The target is the Spo0A C-terminal domain-containing protein from Bacillota, and the sequence shown may be one domain of a longer protein. Spo0A is a well-known master regulator of sporulation.

Target sequence: MNTVESLPFSLGIRTNYKGYYYLVDALTLIMEDENRLLSIGTELFPAIALKYQTDVRCIERNIRTVIKVCWESTACQKLQSISPYPLESPPTVGEFLDILFWHLVREKGTKKQKKRASGVKI

The site is mostly helical. It combines an apolar surface (Leu37, Leu38, Ile40, Phe45, Val56, Val93, Phe101, Trp102) with acidic residues (Glu34, Glu60, Glu95, Asp98) and basic ones (Arg64, Arg106, Lys108, Lys112). Two loop stretches border it: Pro84 and Tyr85, and Ser89 to Thr92.

The binder is a nanobody of 125 residues, numbered sequentially along the chain rather than by an antibody scheme.

Starting binder sequence: QVQLVESGGGVVQPGRSLRLSCAASGSLSGLRRMGWYRQAPGKQRELVASILIAGGYTNYADSVKGRFTISRDNSKNTMYLQMNSLKPEDTAVYYCYAWLKIGYDSDYYDGYKYWGQGTQVTVSS

Predicted complex (target, then binder):
Amino acid sequence: MNTVESLPFSLGIRTNYKGYYYLVDALTLIMEDENRLLSIGTELFPAIALKYQTDVRCIERNIRTVIKVCWESTACQKLQSISPYPLESPPTVGEFLDILFWHLVREKGTKKQKKRASGVKI
Amino acid sequence: QVQLVESGGGVVQPGRSLRLSCAASGSLSGLRRMGWYRQAPGKQRELVASILIAGGYTNYADSVKGRFTISRDNSKNTMYLQMNSLKPEDTAVYYCYAWLKIGYDSDYYDGYKYWGQGTQVTVSS
């Protein structure tokens, strides 16, 4: 199970929610091309909606559901810790995807930096 | 309502450096991201680097990682791209972009994307 698939679990989001699968697919597409974060309604969600033979509103609604699940659980602490900015209320769909994307990017970069530091014996 | 003015392009030999600048002006409320794209002749425009305004997080295309550095001067609304160890394959028109969040429902709206006119970078021996 890769990092994109495991991150939602750490946020209290389980496979019993349709929003889990939508979120994993969204993050996968954003990691391929971050500009999809700038075109959620016109590119990202339509592509996911096509895959699941549903519409963009369904994709959005199910992702909002899992954001609420995360926010109202103890997993909210994890979400707060990875956010680049303070969250006073549940994040919007766009904010949530943005937070998770940048966390994944940082983990990639930290892993590379840790490998280099270990090689230099710091 | 937003103007982006690039500068700093030119012709350089392989292995040399250039620093691109992008000055942003106008109605900048809602600014969430800035970044650089490039387009070589006959190719699609591709992402080079981006910066998240909140927190200053950066992301780079694999082809430039370790050689290019994006940064921002908060006091001047100016973004920079430091391009080191330039290669002939870096030859392109470089475009600054800015993304501003707009709308009453902020869940996933695309917002406005603004592009500069571009600055040419040519790396040739």
């Amino acid at each position: 199970m890769n990092t994109v698939e495991s991150l939602p679990f750490s946020l209290g989001i389980r496979t019993n929610y349709k929003g889990y699968y939508y979120l994993v697919d969204a993050l996968t597409l954003i990691m391929e091309d971050e500009n999809r974060l700038l075109s959620i309604g016109t590119e990202l969600f339509p592509a996911i909606a096509l895959k699941y033979q549903t519409d963009v509103r369904c994709i959005e609604r199910n992702i909002r559901t899992v954001i609420k699940v995360c926010w109202e659980s103890t997993a909210c602490q994890k979400l707060q810790s990875i956010s680049p900015y303070p969250l006073e209320s549940p994040p919007t769909v766009g904010e949530f995807l943005d937070i998770l994307f940048w966390h994944l990017v940082r983990e990639k970069g930290t892993k590379k930096q840790k490998k280099r530091a270990s090689g230099v014996k710091i | 309502q937003v103007q982006l003015v690039e500068s700093g392009g030119g012709v350089v030999q392989p292995g040399r450096s250039l620093r691109l600048s992008c000055a942003a002006s106008g109605s900048l409320s809602g600014l969430r991201r800035m970044g650089w794209y490039r387009q070589a002749p006959g190719k699609q425009r591709e992402l080079v680097a981006s910066i998240l305004i909140a927190g200053g997080y950066t992301n780079y295309a694999d082809s430039v990682k370790g050689r290019f550095t994006i940064s921002r001067d908060n006091s001047k609304n100016t973004m920079y791209l430091q391009m080191n160890s330039l290669k002939p394959e870096d030859t392109a028109v470089y475009y600054c972009y800015a993304w501003l969040k707009i709308g009453y429902d902020s869940d996933y709206y695309d917002g406005y994307k603004y592009w500069g006119q571009g600055t040419q970078v040519t790396v040739s021996s």

All structures and binding outcomes described here are computed, not measured. The starting design is the first current lead, and no reliable model shows how it sits on the target. Each mutant is compared with the current lead at that point.

### Mutant 1: Y57N/D107G

Y57N replaces an aromatic residue in CDR2 with a smaller polar one, and D107G removes a charged side chain from CDR3. With no reliable model of the lead's binding mode, the contacts of Tyr57 and Asp107 cannot be assigned.

The mutant ranks worse, so the starting design remains the current lead. Its own binding mode is equally unclear, and the contacts offer no explanation.

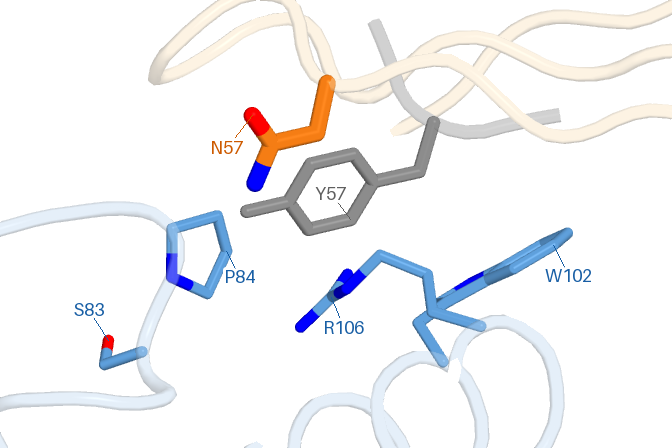
Close-up of Y57N, with the old side chain in gray, the new one in orange and target residues Ser83, Pro84, Trp102 and Arg106 in blue. In every panel, a dashed line is a polar contact in that particular model; the discussion ignores those that don't recur across predictions.

### Mutant 2: A54I

This mutation enlarges a small apolar side chain in CDR2. What Ala54 touches in the current lead cannot be stated with confidence.

A54I is predicted to be advantageous and is carried forward. Ile54 now packs against the target's Tyr85. The likely reason is size: the longer apolar side chain offers more surface to the tyrosine than alanine can.

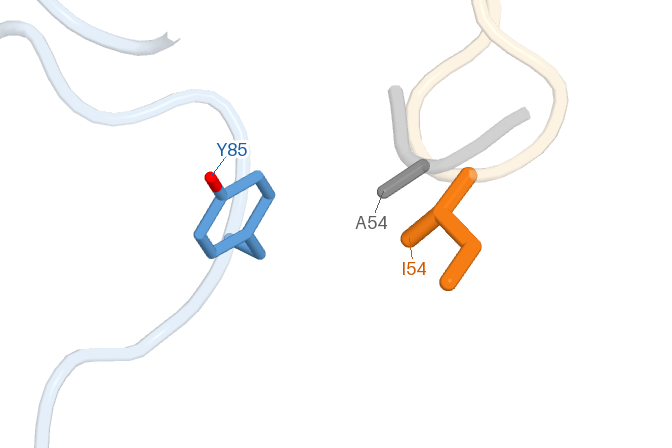
Close-up of A54I beside target residue Tyr85.

### Mutant 3: Y108L/Y109F

Both mutations are in CDR3. In the current lead, Tyr108 hydrogen-bonds to and packs against the target's Glu60, while Tyr109 makes only slight contact with Ile40.

The double mutant outperforms the current lead in silico and replaces it. Leu108 gives up the hydrogen bond but packs against Gly41, Phe45, Val56 and Glu60 of the target; Phe109 has no lasting contact. An apolar side chain probably suits this largely apolar patch, although the two mutations are not separated.

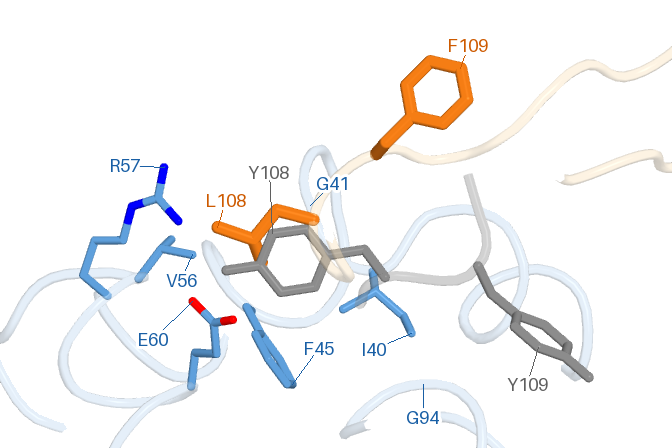
Close-up of Y108L/Y109F with target residues Ile40, Gly41, Phe45, Val56, Arg57, Glu60 and Gly94.

### Mutant 4: G111A

G111A adds a single methyl group in CDR3. Gly111 has no lasting contact with the target in the current lead.

The mutation is predicted to be strongly damaging and is not kept. The mutant has no reliable binding model, and nothing in the lead's contacts at this position accounts for so large an effect.

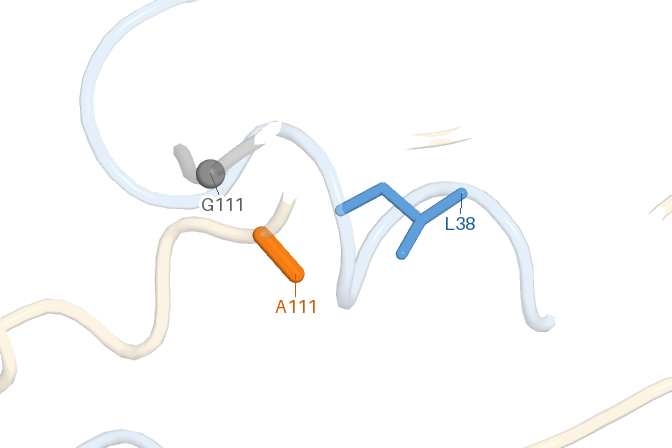
Close-up of G111A near target residue Leu38.

### Mutant 5: S50H

S50H puts a larger, aromatic side chain in CDR2. In the current lead, Ser50 hydrogen-bonds to the target's Glu34.

This mutant ranks far worse, and the current lead stands. How His50 would sit is not reliably modelled. The serine's hydrogen bond may be lost, but that alone does not clearly explain the size of the drop.

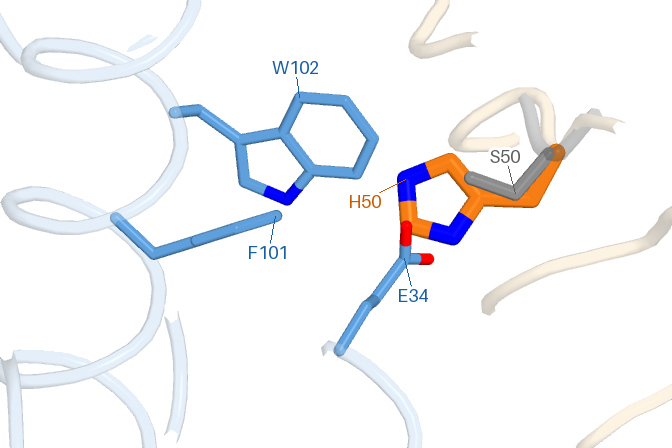
Close-up of S50H, laid onto the earlier design's pose, with target residues Glu34, Phe101 and Trp102.

### Mutant 6: R32N/S50H

S50H is tried again, now with R32N in CDR1. Arg32 only grazes the target's Glu95 in the current lead, and Ser50 hydrogen-bonds to Glu34.

The pair is expected to enhance affinity and becomes the current lead. His50 packs against Glu34, Phe101 and Trp102, while Asn32 has no lasting contact. Elsewhere, Leu108 gains packing on Ile40 and Val93, and Asp107 gains a backbone-to-backbone hydrogen bond with Gly94. In exchange, Arg33 loses its packing on Trp102, Asn59 its hydrogen bond to Glu34, and Asp110 its packing on Ser39. Histidine's aromatic ring plausibly suits Phe101 and Trp102, but S50H alone ranks far worse, so the benefit depends on the combination. R32N is not tested alone.

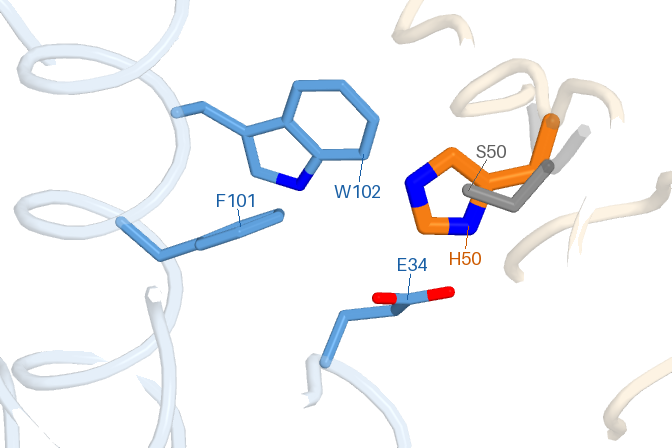
Close-up of S50H in the R32N/S50H mutant, with target residues Glu34, Phe101 and Trp102.

### Mutant 7: L52I/S106Y

L52I changes the shape of an apolar side chain in CDR2, and S106Y adds a large aromatic one in CDR3. In the current lead, Leu52 packs against the target's Pro84 and Trp102, and Ser106 lightly touches Thr92.

The double mutant underperforms in silico by a wide margin and is dropped. Without a reliable binding model, the loss cannot be assigned to either mutation. The bulk of tyrosine at position 106 is one possible cause.

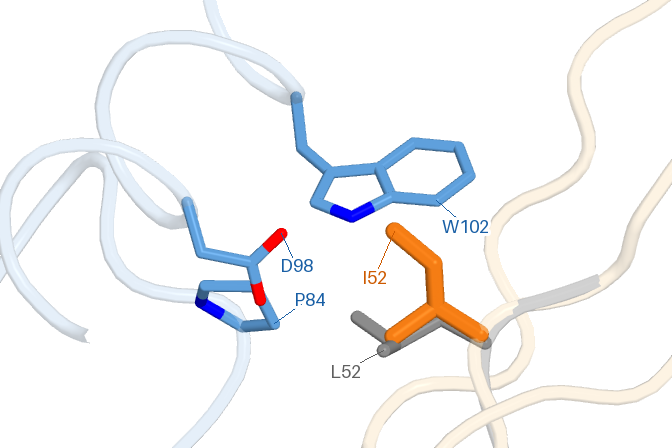
Close-up of L52I, laid onto the earlier design's pose, with target residues Pro84, Asp98 and Trp102.

### Mutant 8: L108N

L108N exchanges an apolar CDR3 side chain for a polar one of similar size. Leu108 packs against Ile40, Phe45, Glu60 and Val93 of the target.

The mutation is expected to reduce affinity greatly, and the current lead is unchanged. No reliable model of the mutant's contacts is available. The likely problem in this background is polarity: asparagine is a poor replacement where leucine faces mainly apolar neighbours.

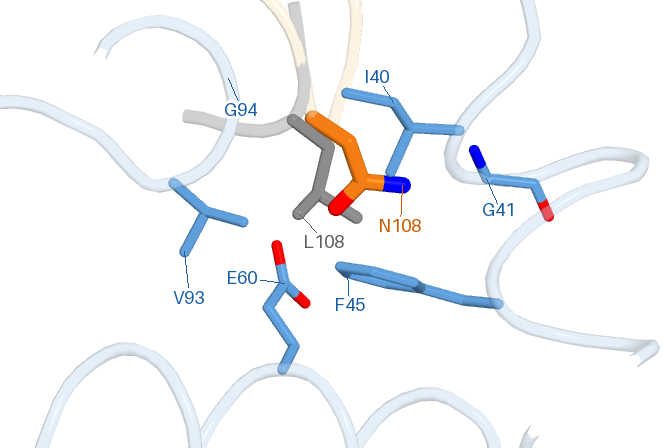
Close-up of L108N with target residues Ile40, Gly41, Phe45, Glu60, Val93 and Gly94.

### Mutant 9: Y104R

Y104R brings a positive charge into CDR3. Tyr104 has no lasting contact with the target in the current lead.

Here the mutant ranks better and takes over as the current lead. Arg104 forms a salt bridge with the target's Glu95 and packs against it. Its side chain also hydrogen-bonds to Ser89 and to the backbone of Pro90. Opposite charge is the probable advantage, since tyrosine cannot form a salt bridge with Glu95.

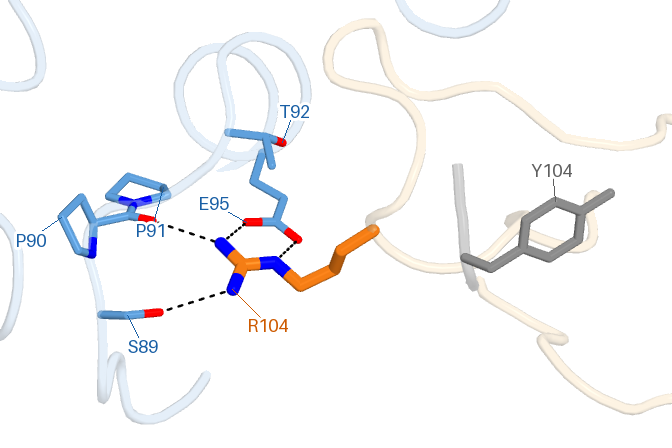
Close-up of Y104R with target residues Ser89, Pro90, Pro91, Thr92 and Glu95.

### Mutant 10: G111A

G111A returns, now in a background that carries R32N/S50H and Y104R. As before, Gly111 has no lasting contact with the target.

This time the mutation is predicted to be advantageous, and it is carried forward. Ala111 itself only brushes the target's Leu38. Larger changes appear elsewhere: Arg33 forms a salt bridge with Glu34 and packs on Trp102, and His50 hydrogen-bonds to Glu34. Packing of Arg33 on Leu38, and of Leu47 and His50 on Glu34, is lost. The benefit may therefore be indirect, and it depends on background, because the same mutation ranks far worse in mutant 4.

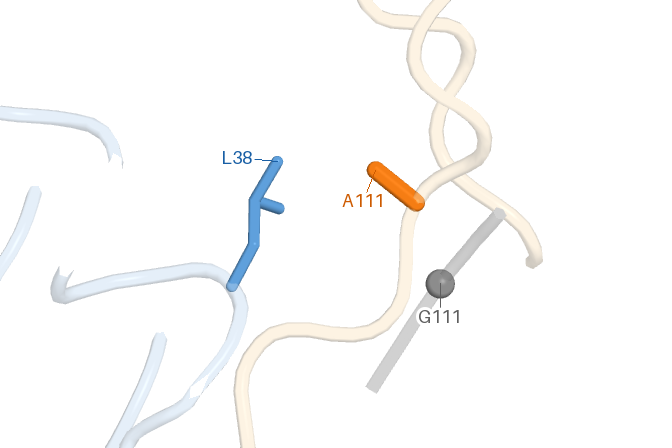
Close-up of G111A, in the later background, near target residue Leu38.

### Mutant 11: D107Y

D107Y trades a charged CDR3 side chain for a large aromatic one. Asp107 forms a salt bridge with the target's Arg64, its side chain hydrogen-bonds to the backbone of Val93, and it packs on Thr92 and Val93. Its backbone hydrogen-bonds to Thr92 and pairs with the backbones of Val93 and Gly94. It also lies near Glu60, which has the same charge.

The mutant ranks worse and is set aside. Tyr107 packs against Glu60 and Val93 and keeps the backbone pairing with Gly94. This packing probably does not repay the lost salt bridge.

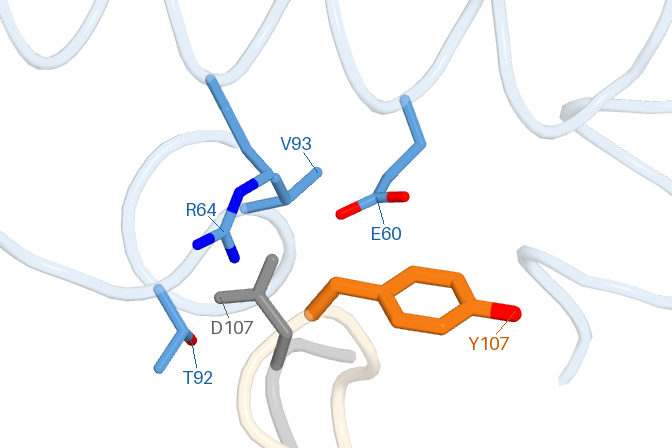
Close-up of D107Y with target residues Glu60, Arg64, Thr92 and Val93.

### Mutant 12: D107Y/L108H

D107Y is now joined by L108H. Asp107 has the contacts just described, including the Arg64 salt bridge, and Leu108 packs against the target's Ile40.

The pair is predicted to be tolerated, ranking about level with the current lead, which is kept. Tyr107 now packs on Ile40, Gly41, Phe45 and Glu60, while His108 makes only light contact with Ile40, Gly41, Thr92 and Gly94. The backbone of Ser106 gains a hydrogen bond to Arg64, and Phe109 loses its packing on Leu38. The tyrosine's apolar contacts may offset the lost salt bridge.

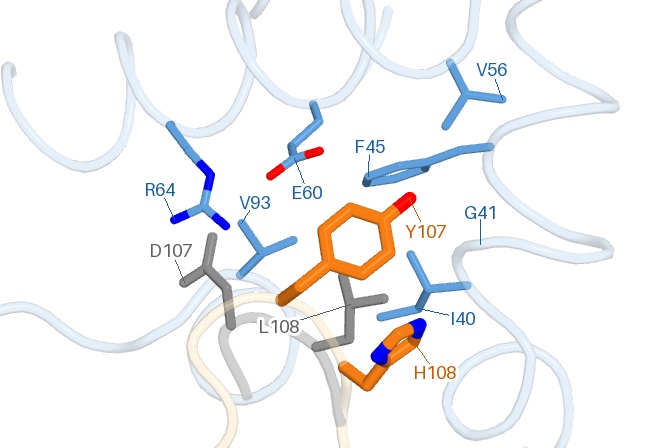
Close-up of D107Y/L108H with target residues Ile40, Gly41, Phe45, Val56, Glu60, Arg64 and Val93.

### Mutant 13: G55D/D107Y/L108H/Y112T

The same CDR3 pair is combined with G55D in CDR2 and Y112T in CDR3. Gly55 and Tyr112 have no lasting contact with the target. Asp107 still holds Arg64, and Leu108 still packs on Ile40.

The quadruple mutant outperforms the current lead in silico and replaces it. Asp55 forms a salt bridge with the target's Arg106, and Tyr107 packs on Gly41, Phe45 and Glu60. His108 still makes only light contact, and Thr112 makes none that lasts. Ile54 gains packing on Pro84, Lys101 a salt bridge with Glu95, and Asp105 a backbone hydrogen bond to Thr92. Tyr57 loses its packing on Pro84 and its hydrogen bond to Arg106, and Phe109 its packing on Leu38. The opposite charges of Asp55 and Arg106 are a plausible source of the gain, but G55D and Y112T are not separated.

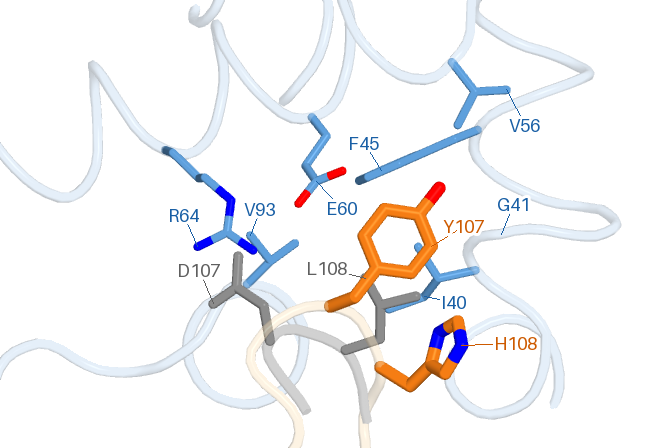
Close-up of D107Y/L108H in the quadruple mutant, with target residues Ile40, Gly41, Phe45, Val56, Glu60, Arg64 and Val93.

### Mutant 14: N59K/H108S

N59K adds a positive charge in CDR2, and H108S shortens a side chain in CDR3. Asn59 packs against the target's Val105, and His108 touches Ile40, Gly41, Thr92 and Gly94 lightly.

The double mutant ranks far worse, leaving the current lead in place. It has no reliable binding model. Lysine at position 59 may be repelled by the target's nearby basic residues, but the share of each mutation is unknown.

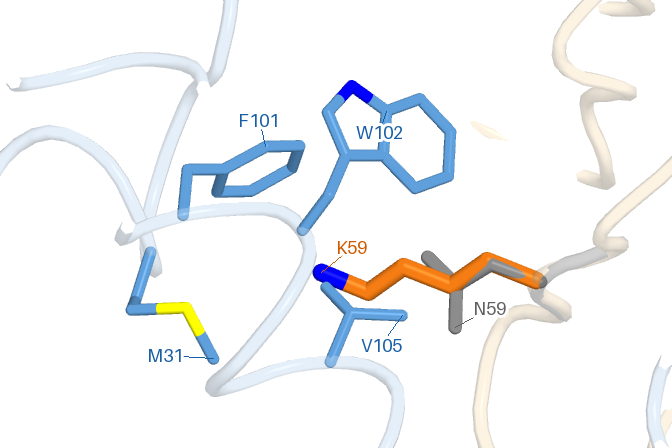
Close-up of N59K, laid onto the earlier design's pose, with target residues Met31, Phe101, Trp102 and Val105.

### Mutant 15: L52F/S106G

L52F enlarges an apolar CDR2 side chain, and S106G removes a small polar one from CDR3. Leu52 packs on the target's Pro84 and Trp102. The backbone of Ser106 hydrogen-bonds to Arg64 and pairs with the backbone of Val93.

Together they are predicted to be severely damaging, and neither is kept. Phe52 packs on Phe101 and Trp102 but not Pro84, Gly106 has no lasting contact, and His50 loses its packing on both Phe101 and Trp102. The larger phenylalanine may crowd out His50, though the lost Ser106 contacts could matter equally.

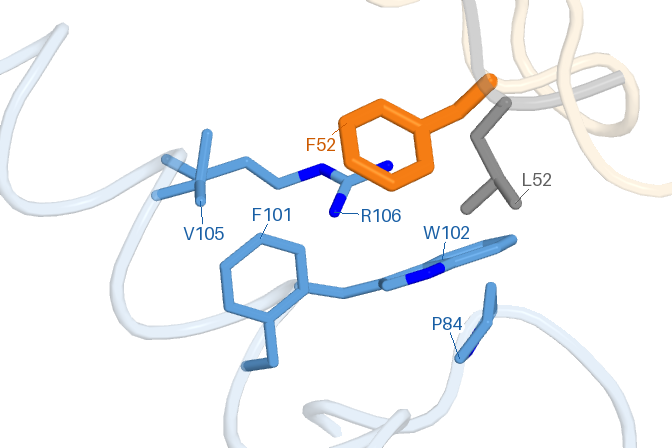
Close-up of L52F with target residues Pro84, Phe101, Trp102, Val105 and Arg106.

### Mutant 16: R33H/S106G

S106G is now paired with R33H in CDR1. Arg33 forms salt bridges with the target's Glu34 and Asp98 and packs on Trp102, while Ser106 keeps its backbone bonds to Arg64 and Val93.

A large reduction in affinity is expected, and the current lead holds. The mutant's contacts are not reliably modelled. Histidine is shorter than arginine and carries its charge less fully, so it probably serves the two acidic residues poorly. S106G may also contribute.

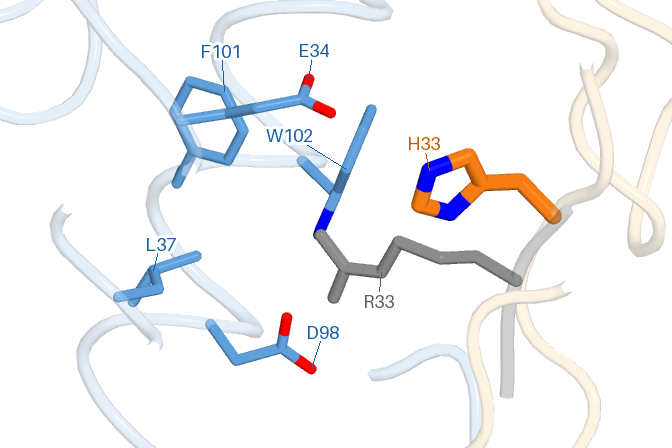
Close-up of R33H with target residues Glu34, Leu37, Asp98, Phe101 and Trp102.

### Mutant 17: L52T/F109I

L52T makes a CDR2 side chain smaller and more polar, and F109I replaces an aromatic CDR3 residue with an aliphatic one. Leu52 packs on the target's Pro84 and Trp102; Phe109 packs on Leu37, Gly94 and Asp98.

The mutant ranks far worse and is rejected. No reliable model shows what remains of these contacts. Both mutations probably reduce apolar packing, but their effects cannot be told apart.

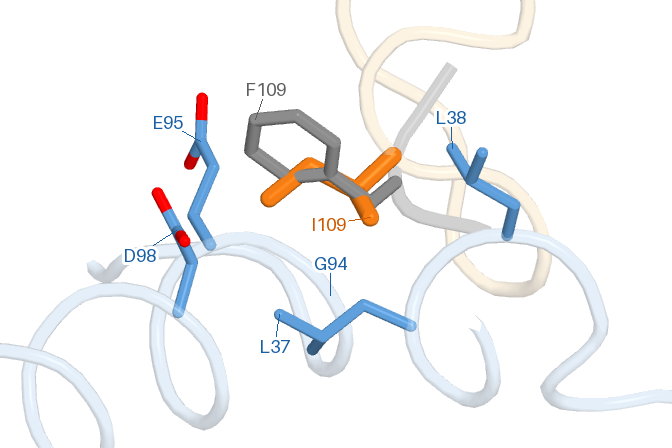
Close-up of F109I with target residues Leu37, Leu38, Gly94, Glu95 and Asp98.

### Mutant 18: Y107D

Y107D restores the original aspartate at this CDR3 position, now beside His108. Tyr107 packs on the target's Gly41, Phe45 and Glu60.

The reversal is predicted to be highly damaging, and the current lead is retained. Asp107 regains the salt bridge with Arg64 but again lies near the like-charged Glu60, and the tyrosine's packing is gone. With histidine rather than leucine at position 108, the apolar patch probably lacks a good partner.

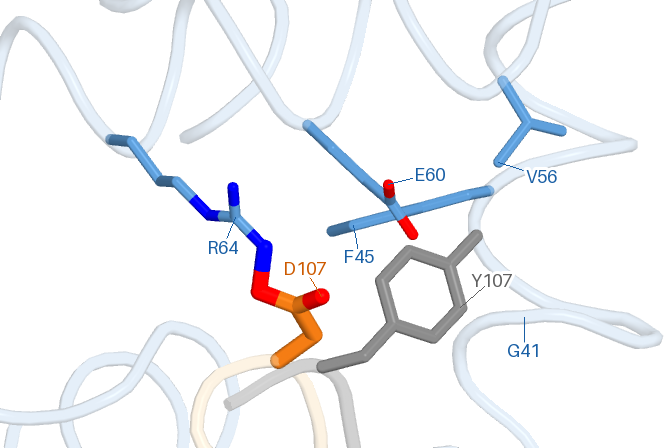
Close-up of Y107D with target residues Gly41, Phe45, Val56, Glu60 and Arg64.

### The best design

Mutant 13 is the overall best, and it ranks far better than the starting design. Its predicted binding mode is confident.

Final binder sequence: QVQLVESGGGVVQPGRSLRLSCAASGSLSGLNRMGWYRQAPGKQRELVAHILIIDGYTNYADSVKGRFTISRDNSKNTMYLQMNSLKPEDTAVYYCYAWLKIGRDSYHFDATKYWGQGTQVTVSS

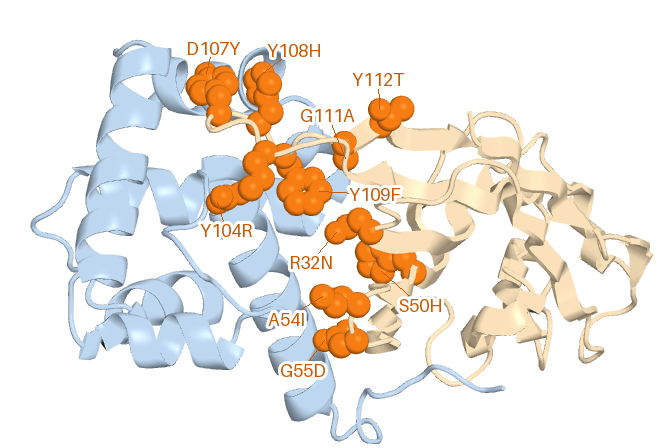
The whole final complex, with the target in pale blue, the binder in pale orange and the side chains that differ from the start as orange spheres.

### What this target wants from a binder

The predictions favor a binder that matches charge around the rim and fills the apolar surface between. Arginine suits position 33, facing Glu34 and Asp98, and position 104, facing Glu95; only the second is supported by a mutation tested alone. Aspartate at position 55 suits Arg106, although its benefit is seen only in combination.

In CDR2, leucine at position 52 packs on Pro84 and Trp102. Isoleucine, phenylalanine and threonine all rank far worse there, but always alongside another mutation. Isoleucine at position 54 is favored on its own, and histidine at position 50 is favored only together with R32N.

In CDR3, positions 107 and 108 are best chosen together. Leucine at 108 works with aspartate at 107, and histidine at 108 works with tyrosine at 107. Asparagine at 108 beside Asp107, or aspartate at 107 beside His108, probably leaves the patch around Phe45 poorly served. Phenylalanine at 109 and serine at 106 are best kept, though the evidence against their replacements comes only from double mutants.

The predictions advise against extra positive charge near Val105 and the neighbouring basic residues, with the same reservation. They also advise against judging a mutation from one background: G111A is predicted to be damaging in one lead and advantageous in another.